# Greasy Side Chains, Bare Backbone: Editing a Nanobody against a Trm112 Family Protein

A binding site that is mostly greasy but lined with exposed backbone poses a double problem. A binder has to cover the oily side chains, yet any backbone polar group it buries without a partner carries a cost. The site here, on a Trm112 family protein from Nitrospirota, is of this kind: one helix and two loop stretches offer leucine, isoleucine, proline, valine and methionine, with a few charged residues around them. The binder is a nanobody. Every structure and every binding outcome below is computed; nobody has measured any of them.

Target sequence: MAERTEAKRPVNIDKELLAILCCPDTKQDVSLADEALIAKLNEAVTRGQLKNRANKPVTESLDGGLIRGDRKILYPIREDIPVMLIEEGIPLEGMI

Starting nanobody sequence: EVQLVESGGGLVQAGGSLRLSCVASGITSLSPYVAWYRQPPGNERDWVATIYLDRTRYADSVKGRFTVSRDNAKNTLYLQMNSLEPEDTATYYCWDYQRQIWGQGTLVTVSS

This is the structural model for those sequences.
């Protein structure tokens, strides 16, 4: 049974939560990443080629993400829950 | 079992103050992003305030009167409510965005 890519399902995040979230490191605003970027990241997850800021492999596919305003870091969303931890951030260098 | 437990509700005269508390049981901490909501009698549950890191946001109806805060050493979320009005009468709930759980609520009644 092939594992589904999760990039196409729209995430559902409480609007009041989304309005207050920011990068936990730099406090820059974040916004929902587009589906094309999430699909690209999930391809890298499948190939074992995506690492977070702790230099650990990202082994679970993403349902979505919150991209930092400078577009350098993405924070994963899994099951509609944002992962707002510095070490779980995904550097986007070379991906966009 | 994880439960959120609100306390501090009660009867207060208009113009008075109350401080609500929310603490998690069954775990060691509330999540980093938490909120207060309230449900007036016979009405929908309305957002009141959210806290994340050092950021706070408030519904327009409570700005300047209510303050959300947290004490990380006690793993407790607070809502300081000042200048209470009869329209603030509601059951107040805390909401843990990460765990997607509500507390059971604490009733605040503001008399004129």
């Amino acid at each position: 049974m092939a594992e589904r890519t999760e990039a196409k399902r729209p995430v559902n995040i409480d609007k009041e939560l989304l309005a207050i979230l920011c990068c936990p490191d730099t406090k820059q605003d974040v916004s929902l990443a587009d589906e094309a970027l999430i699909a690209k990241l999930n391809e890298a997850v499948t190939r074992g080629q995506l690492k977070n800021r702790a230099n650990k492999p990202v082994t679970e596919s993403l349902d979505g993400g919150l991209i930092r305003g400078d577009r350098k870091i993405l924070y994963p969303i899994r099951e509609d829950i944002p992962v707002m931890l510095i070490e779980e951030g995904i550097p986007l260098e070379g991906m966009i | 079992e994880v439960q959120l437990v609100e306390s501090g509700g009660g009867l207060v005269q208009a113009g008075g103050s109350l401080r609500l508390s929310c603490v998690a049981s069954g775990i060691t901490s509330l999540s980093p992003y938490v909120a207060w909501y309230r449900q007036p009698p016979g009405n929908e549950r309305d957002w009141v305030a959210t806290i994340y890191l050092d950021r706070t946001r408030y519904a327009d109806s409570v700005k300047g009167r209510f303050t959300v805060s947290r004490d990380n050493a006690k793993n407790t979320l607070y809502l300081q409510m000042n200048s209470l009005e009869p329209e603030d009468t509601a059951t107040y709930y805390c909401w843990d965005y990460q765990r997607q759980i509500w507390g059971q609520g604490t009733l605040v009644t503001v008399s004129s």

Numbering simply counts along each chain, so it does not follow standard antibody schemes.

In the starting model, the binder's second loop (CDR2) supplies most contacts. Its Tyr52 packs on target Ile20, Leu21, Cys22 and Met84 and hydrogen-bonds to the backbone of Cys22. Arg55 hydrogen-bonds to the backbone of target Ile20 and Leu21, Asp54 pairs with target Lys27, Leu53 packs on Pro24, and Arg57 lies on Ile20. Tyr33 in CDR1 touches target Leu21, Pro82 and Met84, with a hydrogen bond to the backbone of Pro82. Tyr97 in CDR3 packs on Leu17.

Each candidate below edits the template, meaning the best design so far.

## Phenylalanine in place of Tyr52 and Tyr97

In silico, the affinity of this double variant is on par with the template's, so the template stays as it is. Phe52 keeps all of Tyr52's packing but loses the hydrogen bond to the backbone of target Cys22. Phe97 still touches target Leu17 and adds Ile81 and Pro82, while the binder's Tyr33 loses its bond to Pro82. The even result suggests that the ring at 52 matters more than its hydroxyl.

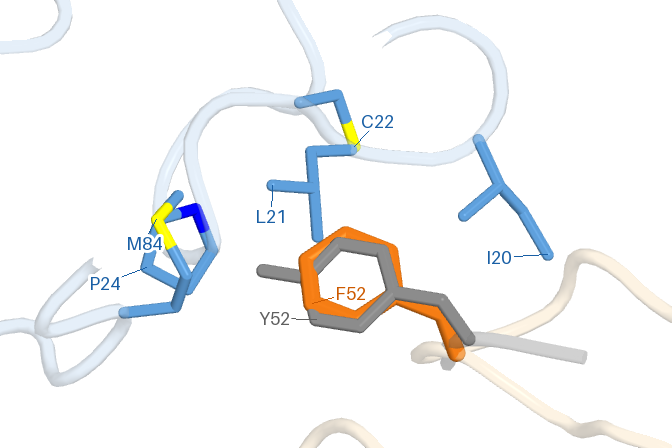
Phenylalanine in place of Tyr52, with the old side chain gray, the new one orange and target residues Ile20, Leu21, Cys22, Pro24 and Met84 blue. The close-ups each come from a single predicted structure, whose polar contacts are dashed; the discussion ignores those that don't recur across predictions.

## Tyrosine in place of Arg57, serine in place of Tyr58

Should these two CDR2 edits be made, recognition of the target is predicted to improve plainly. Both join the template. Arg57 packs only on target Ile20; Tyr57 covers Glu16, Leu17 and Ile20 and hydrogen-bonds to Asp14. Position 58 has no steady target contact before or after. Tyr57 is therefore the likelier contributor, though the edits are not separated. Elsewhere, the binder's Gln98 gains a hydrogen bond to the backbone of target Pro82, Leu53 moves from Pro24 to Lys27, and Asp54 loses its salt bridge.

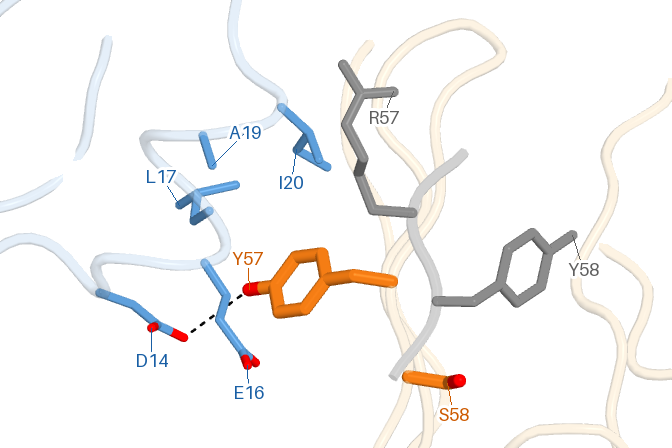
Tyrosine in place of Arg57 and serine in place of Tyr58, near target Asp14, Glu16, Leu17, Ala19 and Ile20.

## Valine in place of Arg55, tyrosine in place of Gln98

This variant shows much poorer predicted binding, and the template stands. In the template, Arg55 hydrogen-bonds to the backbone of target Ile20 and packs on Ile20 and Cys22, while Gln98 in CDR3 bonds to the backbone of Pro82 and packs on Val83. The model finds no dependable placement for the edited binder. Valine's side chain cannot hydrogen-bond, which may be part of the problem, but the two edits share the blame.

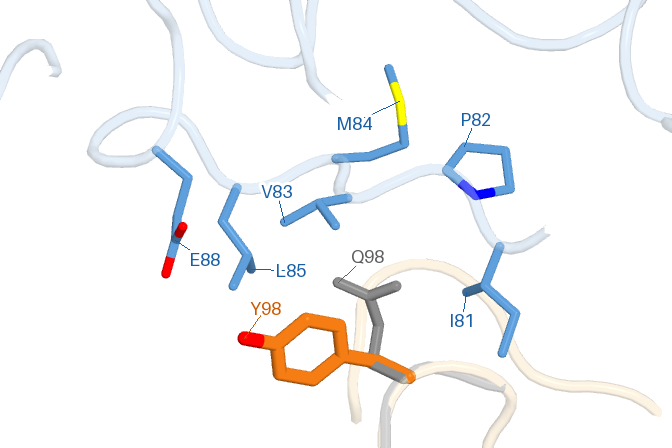
Tyrosine in place of Gln98, laid onto the earlier design's pose, near target Ile81, Pro82, Val83, Met84 and Leu85.

## Lysine in place of Pro32, serine in place of Tyr97

Engineered into the template, this pair is predicted to loosen binding severely, and neither edit is kept. Pro32, in CDR1, packs on target Leu85; Tyr97 makes only slight contact with Ile81. No trustworthy pose emerges for the variant. Lysine brings a positive charge to a greasy neighborhood, a plausible cost, though the pairing leaves the share of each edit open.

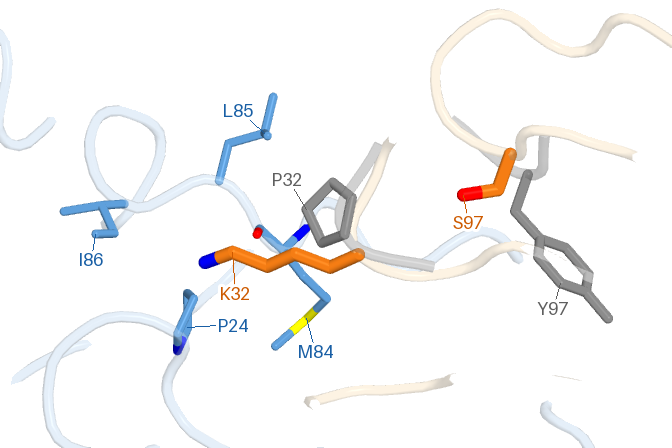
Lysine in place of Pro32 and serine in place of Tyr97, laid onto the earlier design's pose, near target Pro24, Met84, Leu85 and Ile86.

## Lysine in place of Tyr52, glutamine in place of Arg55

The predicted binding call for this pair is a heavy loss, and the template is unchanged. Tyr52 packs on target Ile20, Leu21, Cys22 and Met84, and Arg55 sits beside it on Ile20 and Cys22. With both replaced, the modelled interface is no longer reliable. Lysine has a charge where Tyr52 offers an aromatic ring to a largely greasy surface, which probably hurts.

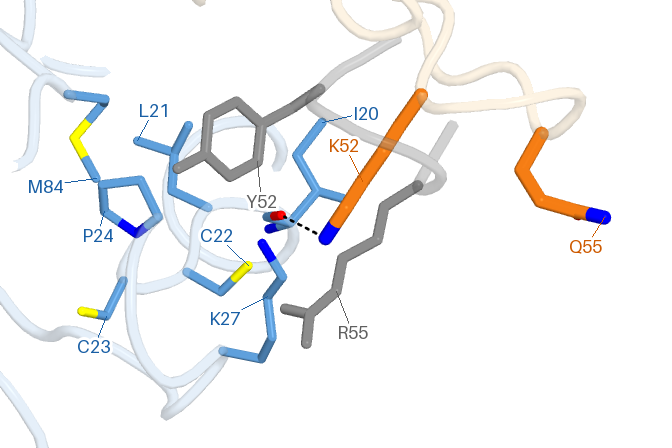
Lysine in place of Tyr52 and glutamine in place of Arg55, near target Ile20, Leu21, Cys22, Pro24, Lys27 and Met84.

## Leucine in place of Tyr52, arginine in place of Leu53

In silico, this variant's affinity declines steeply relative to the template, which carries on unedited. Leu52 is greasy, but it has neither an aromatic ring nor a hydroxyl. Arg53 replaces a leucine that packs on target Lys27, so like charges may now face each other. Either change could contribute, and the model gives no firm new contacts to decide between them.

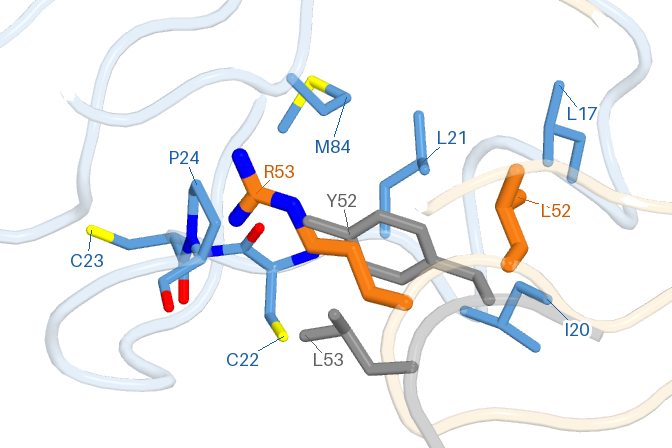
Leucine in place of Tyr52 and arginine in place of Leu53, laid onto the earlier design's pose, near target Ile20, Leu21, Cys22, Pro24 and Met84.

## Glutamate in place of Leu53, methionine in place of Tyr57

Should this pair be made, recognition of the target is expected to deteriorate, though not collapse; the template remains. Glu53 does form a salt bridge with target Lys27. Met57 keeps contact with Glu16 and Ile20 and reaches Ala19, but loses Leu17 and the hydrogen bond to Asp14. The binder's Gln98 also loses its bond to the backbone of Pro82. The new salt bridge evidently does not make up for the other changes.

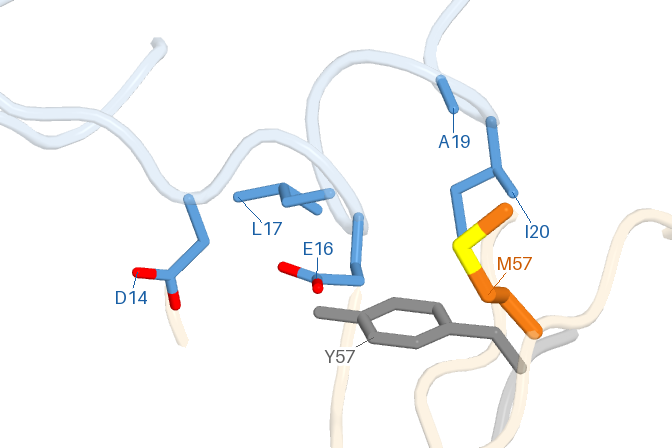
Methionine in place of Tyr57, near target Asp14, Glu16, Leu17, Ala19 and Ile20.

## Isoleucine in place of Arg55, arginine in place of Tyr97

The variant shows far poorer predicted binding, and the template keeps both original residues. Ile55 could still offer greasy contact to target Ile20 and Cys22, but it cannot replace Arg55's hydrogen bond to the backbone of Ile20. Arg97 brings a charge close to target Ile81. The predicted pose is too uncertain to say which edit weighs more.

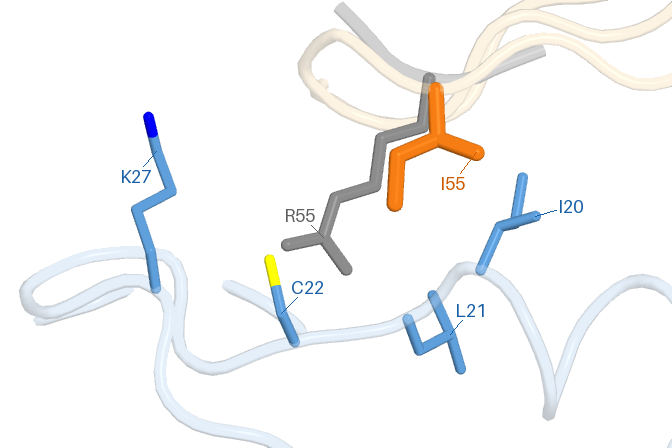
Isoleucine in place of Arg55, laid onto the earlier design's pose, near target Ile20, Leu21, Cys22 and Lys27.

## Glutamine in place of Tyr97, isoleucine in place of Gln98

Engineered into the template, these neighboring CDR3 edits are predicted to loosen binding, so they are dropped. Gln97 packs on target Ile81, a little more than Tyr97 does. Ile98 packs on Leu85 but gives up Val83 and the hydrogen bond to the backbone of Pro82. Isoleucine's side chain has no polar group to restore that bond, a likely reason for the decline.

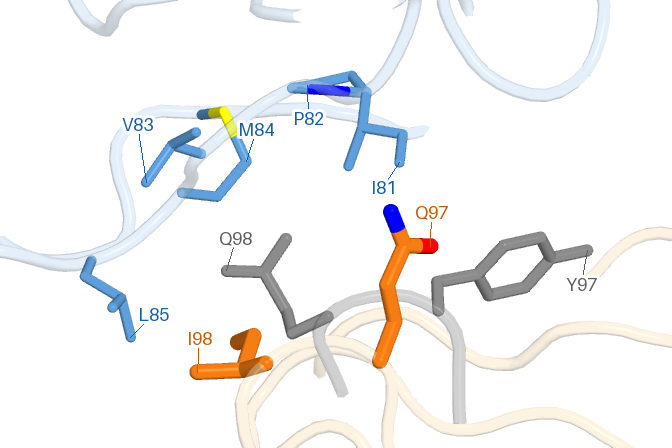
Glutamine in place of Tyr97 and isoleucine in place of Gln98, near target Ile81, Pro82, Val83, Met84 and Leu85.

## Lysine in place of Tyr33, methionine in place of Tyr52

The predicted binding call for this pair is a large loss, and the template does not move. Tyr33 hydrogen-bonds to the backbone of target Pro82 and packs on Met84; Tyr52 also packs on Met84. Two aromatic rings vanish together, and no convincing pose replaces them. Met52 is greasy but not aromatic, which may explain part of the drop.

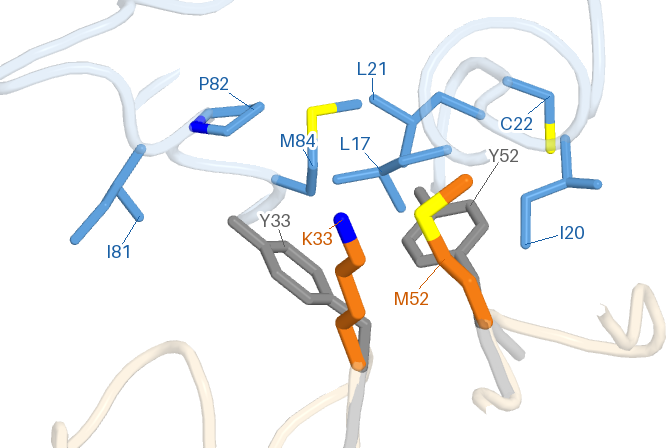
Lysine in place of Tyr33 and methionine in place of Tyr52, laid onto the earlier design's pose, near target Leu17, Ile20, Leu21, Cys22, Pro82 and Met84.

## Methionine in place of Tyr52, proline in place of Leu53

In silico, affinity falls far below the template's, and both edits are discarded. Met52 appears here with a different partner: Pro53, in place of a leucine that packs on target Lys27. Loss of the ring at 52 is again a reasonable suspect, but proline also stiffens the chain, and the contacts cannot tell the two effects apart.

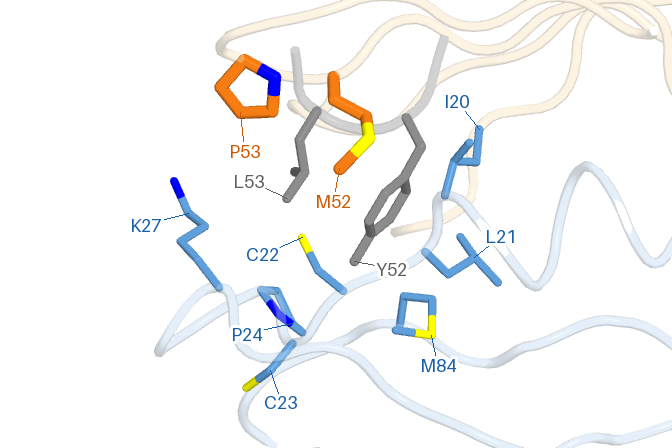
Methionine in place of Tyr52 and proline in place of Leu53, near target Ile20, Leu21, Cys22, Pro24, Lys27 and Met84.

## Glutamine in place of Tyr52, asparagine in place of Leu53

Should these edits be made, recognition is predicted to deteriorate badly; the template stands. Both swap a larger or greasier side chain for a polar amide. Gln52 could in principle hydrogen-bond, as Tyr52 does to the backbone of target Cys22, but it offers no ring to Ile20, Leu21 and Met84. That lack probably matters, with Asn53's share unknown.

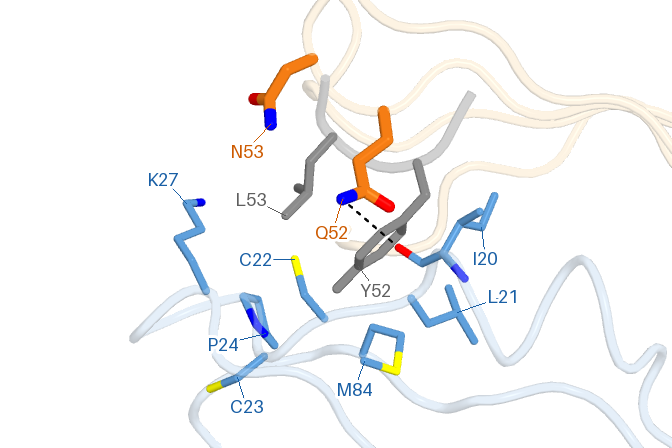
Glutamine in place of Tyr52 and asparagine in place of Leu53, near target Ile20, Leu21, Cys22, Pro24, Lys27 and Met84.

## Isoleucine in place of Thr28, threonine in place of Tyr97

This variant shows plainly better predicted binding, and both edits enter the template. The edited residues explain little: Ile28, in CDR1, has no steady target contact, and Thr97 only grazes Ile81, as Tyr97 did. The changes lie elsewhere. The binder's framework Lys63 gains a salt bridge with target Glu16, which may help, while Tyr33 shifts to Leu17 and gives up Met84 and its bond to Pro82.

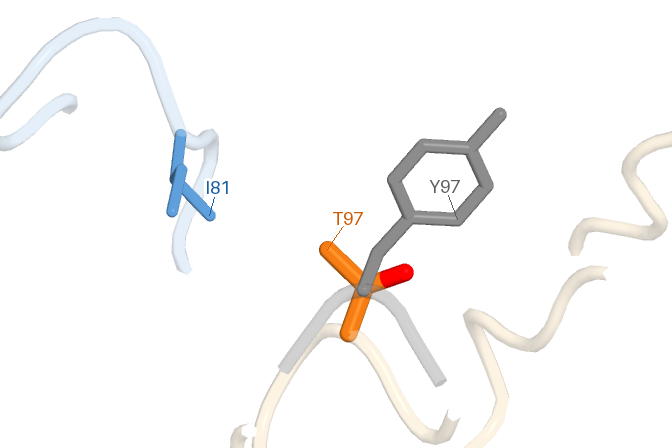
Threonine in place of Tyr97, near target Ile81.

## Glutamine in place of Tyr33, serine in place of Tyr52

Engineered into the updated template, this pair is predicted to loosen binding drastically, so it goes no further. Tyr33 now packs on target Leu17, and Tyr52 holds its usual place on Ile20, Leu21, Cys22 and Met84. Ser52 is far too small to cover that surface, a probable cause, although Gln33 removes a second ring at the same time.

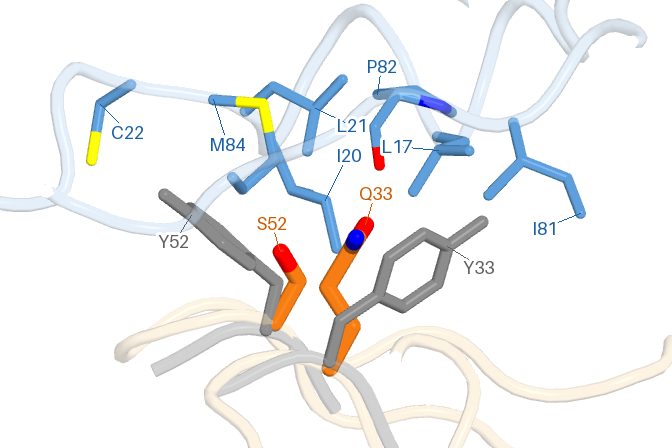
Glutamine in place of Tyr33 and serine in place of Tyr52, laid onto the earlier design's pose, near target Leu17, Ile20, Leu21, Cys22, Pro82 and Met84.

## Valine in place of Arg55 and Gln98

The predicted binding call is a severe loss, and the template is retained. Gln98 now hydrogen-bonds to the backbone of both target Pro82 and Met84 and packs on Val83, Met84 and Leu85; Arg55 still bonds to the backbone of Ile20. Valine's side chain can make none of these hydrogen bonds, so unmet backbone groups are a likely cost at both places.

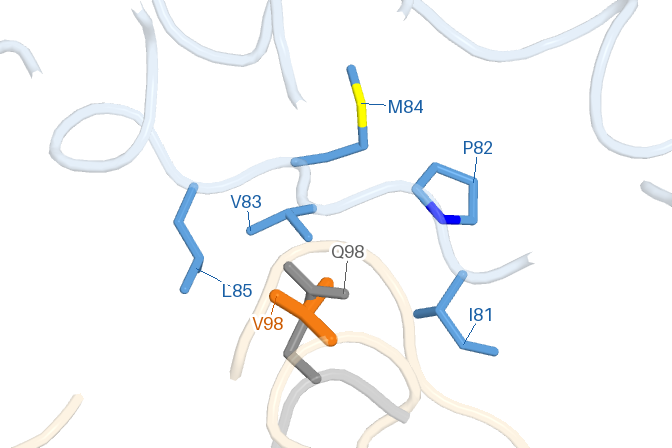
Valine in place of Gln98, near target Ile81, Pro82, Val83, Met84 and Leu85.

## Lysine in place of Pro32, valine in place of Arg55

In silico, the affinity of this variant drops far below the template's, which stays unchanged. Pro32 only brushes target Met84 and Leu85, whereas Arg55 bonds to the backbone of Ile20 and packs on Ile20 and Cys22. Losing the arginine looks the more costly on contacts alone, but the lysine's charge could add to the harm.

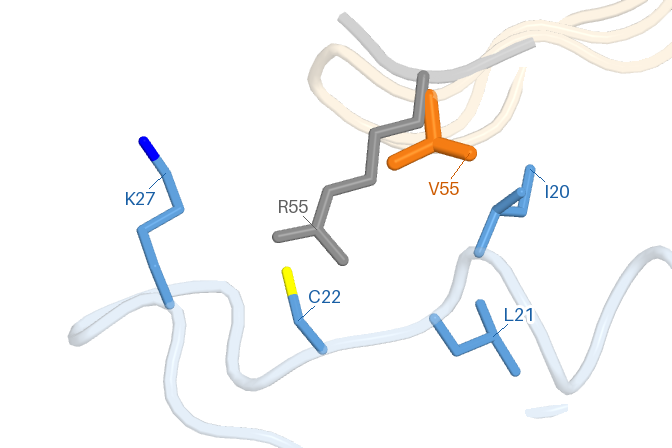
Valine in place of Arg55, laid onto the earlier design's pose, near target Ile20, Leu21, Cys22 and Lys27.

## Phenylalanine in place of Tyr33, leucine in place of Tyr52

Should this pair be made, recognition is predicted to deteriorate greatly, and neither edit is adopted. Phe33 keeps a ring that could still meet target Leu17. Leu52 keeps greasiness but not aromaticity beside Ile20, Leu21, Cys22 and Met84, so it is the likelier culprit, though this remains an inference.

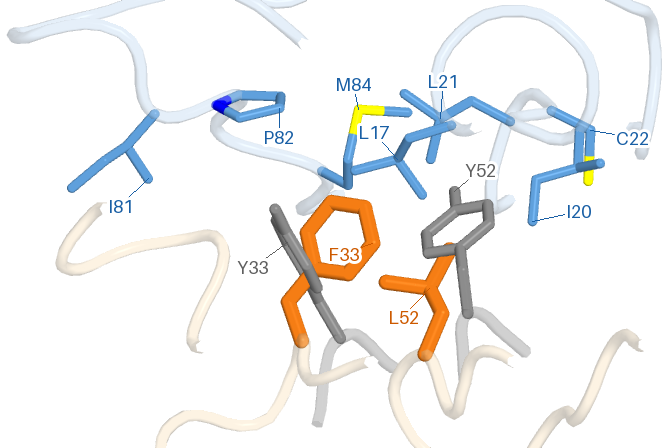
Phenylalanine in place of Tyr33 and leucine in place of Tyr52, near target Leu17, Ile20, Leu21, Cys22, Pro82 and Met84.

## The design that stands

The best design carries four edits to the starting nanobody: isoleucine at 28, tyrosine at 57, serine at 58 and threonine at 97. It is predicted to bind far better than the start, with moderate confidence in its modelled interface.

Final nanobody sequence: EVQLVESGGGLVQAGGSLRLSCVASGIISLSPYVAWYRQPPGNERDWVATIYLDRTYSADSVKGRFTVSRDNAKNTLYLQMNSLEPEDTATYYCWDTQRQIWGQGTLVTVSS

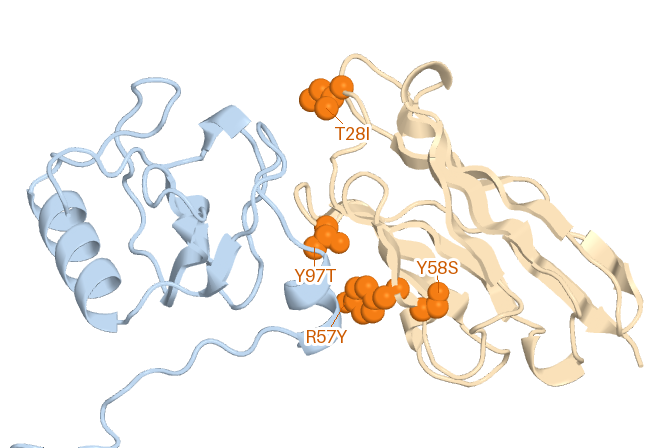
The whole final complex, with the target pale blue, the binder pale orange and the side chains that differ from the start as orange spheres.

## What this target wants from a binder

The predictions favor an aromatic side chain at binder position 52, set against target Ile20, Leu21, Cys22 and Met84. Phenylalanine holds level there, while lysine, leucine, methionine, glutamine and serine all come with heavy losses, though always alongside another edit. Arginine is favored at 55, where it packs and bonds to the backbone of Ile20; valine, isoleucine and glutamine each accompany a collapse, again never alone.

At 57, tyrosine suits the helix surface around Glu16, Leu17 and Ile20 better than the arginine or methionine versions, with the same caution about paired edits. At 98, glutamine meets the exposed backbone of Pro82 and Met84, and tyrosine, isoleucine and valine all appear in weaker candidates. Lys63 adds a plausible charge pair with Glu16.

Other positions are less settled. Tyr33 is never edited apart from Tyr52, so its own worth is unclear. Leu53 lies near Lys27, yet even a salt bridge from glutamate there does not rescue its candidate. Position 97 makes little contact and gives mixed results, and lysine at 32 appears only in poor candidates. On these predictions, the safest course is to keep the ring at 52, the arginine at 55 and the glutamine at 98, and to avoid trading them for merely greasy side chains.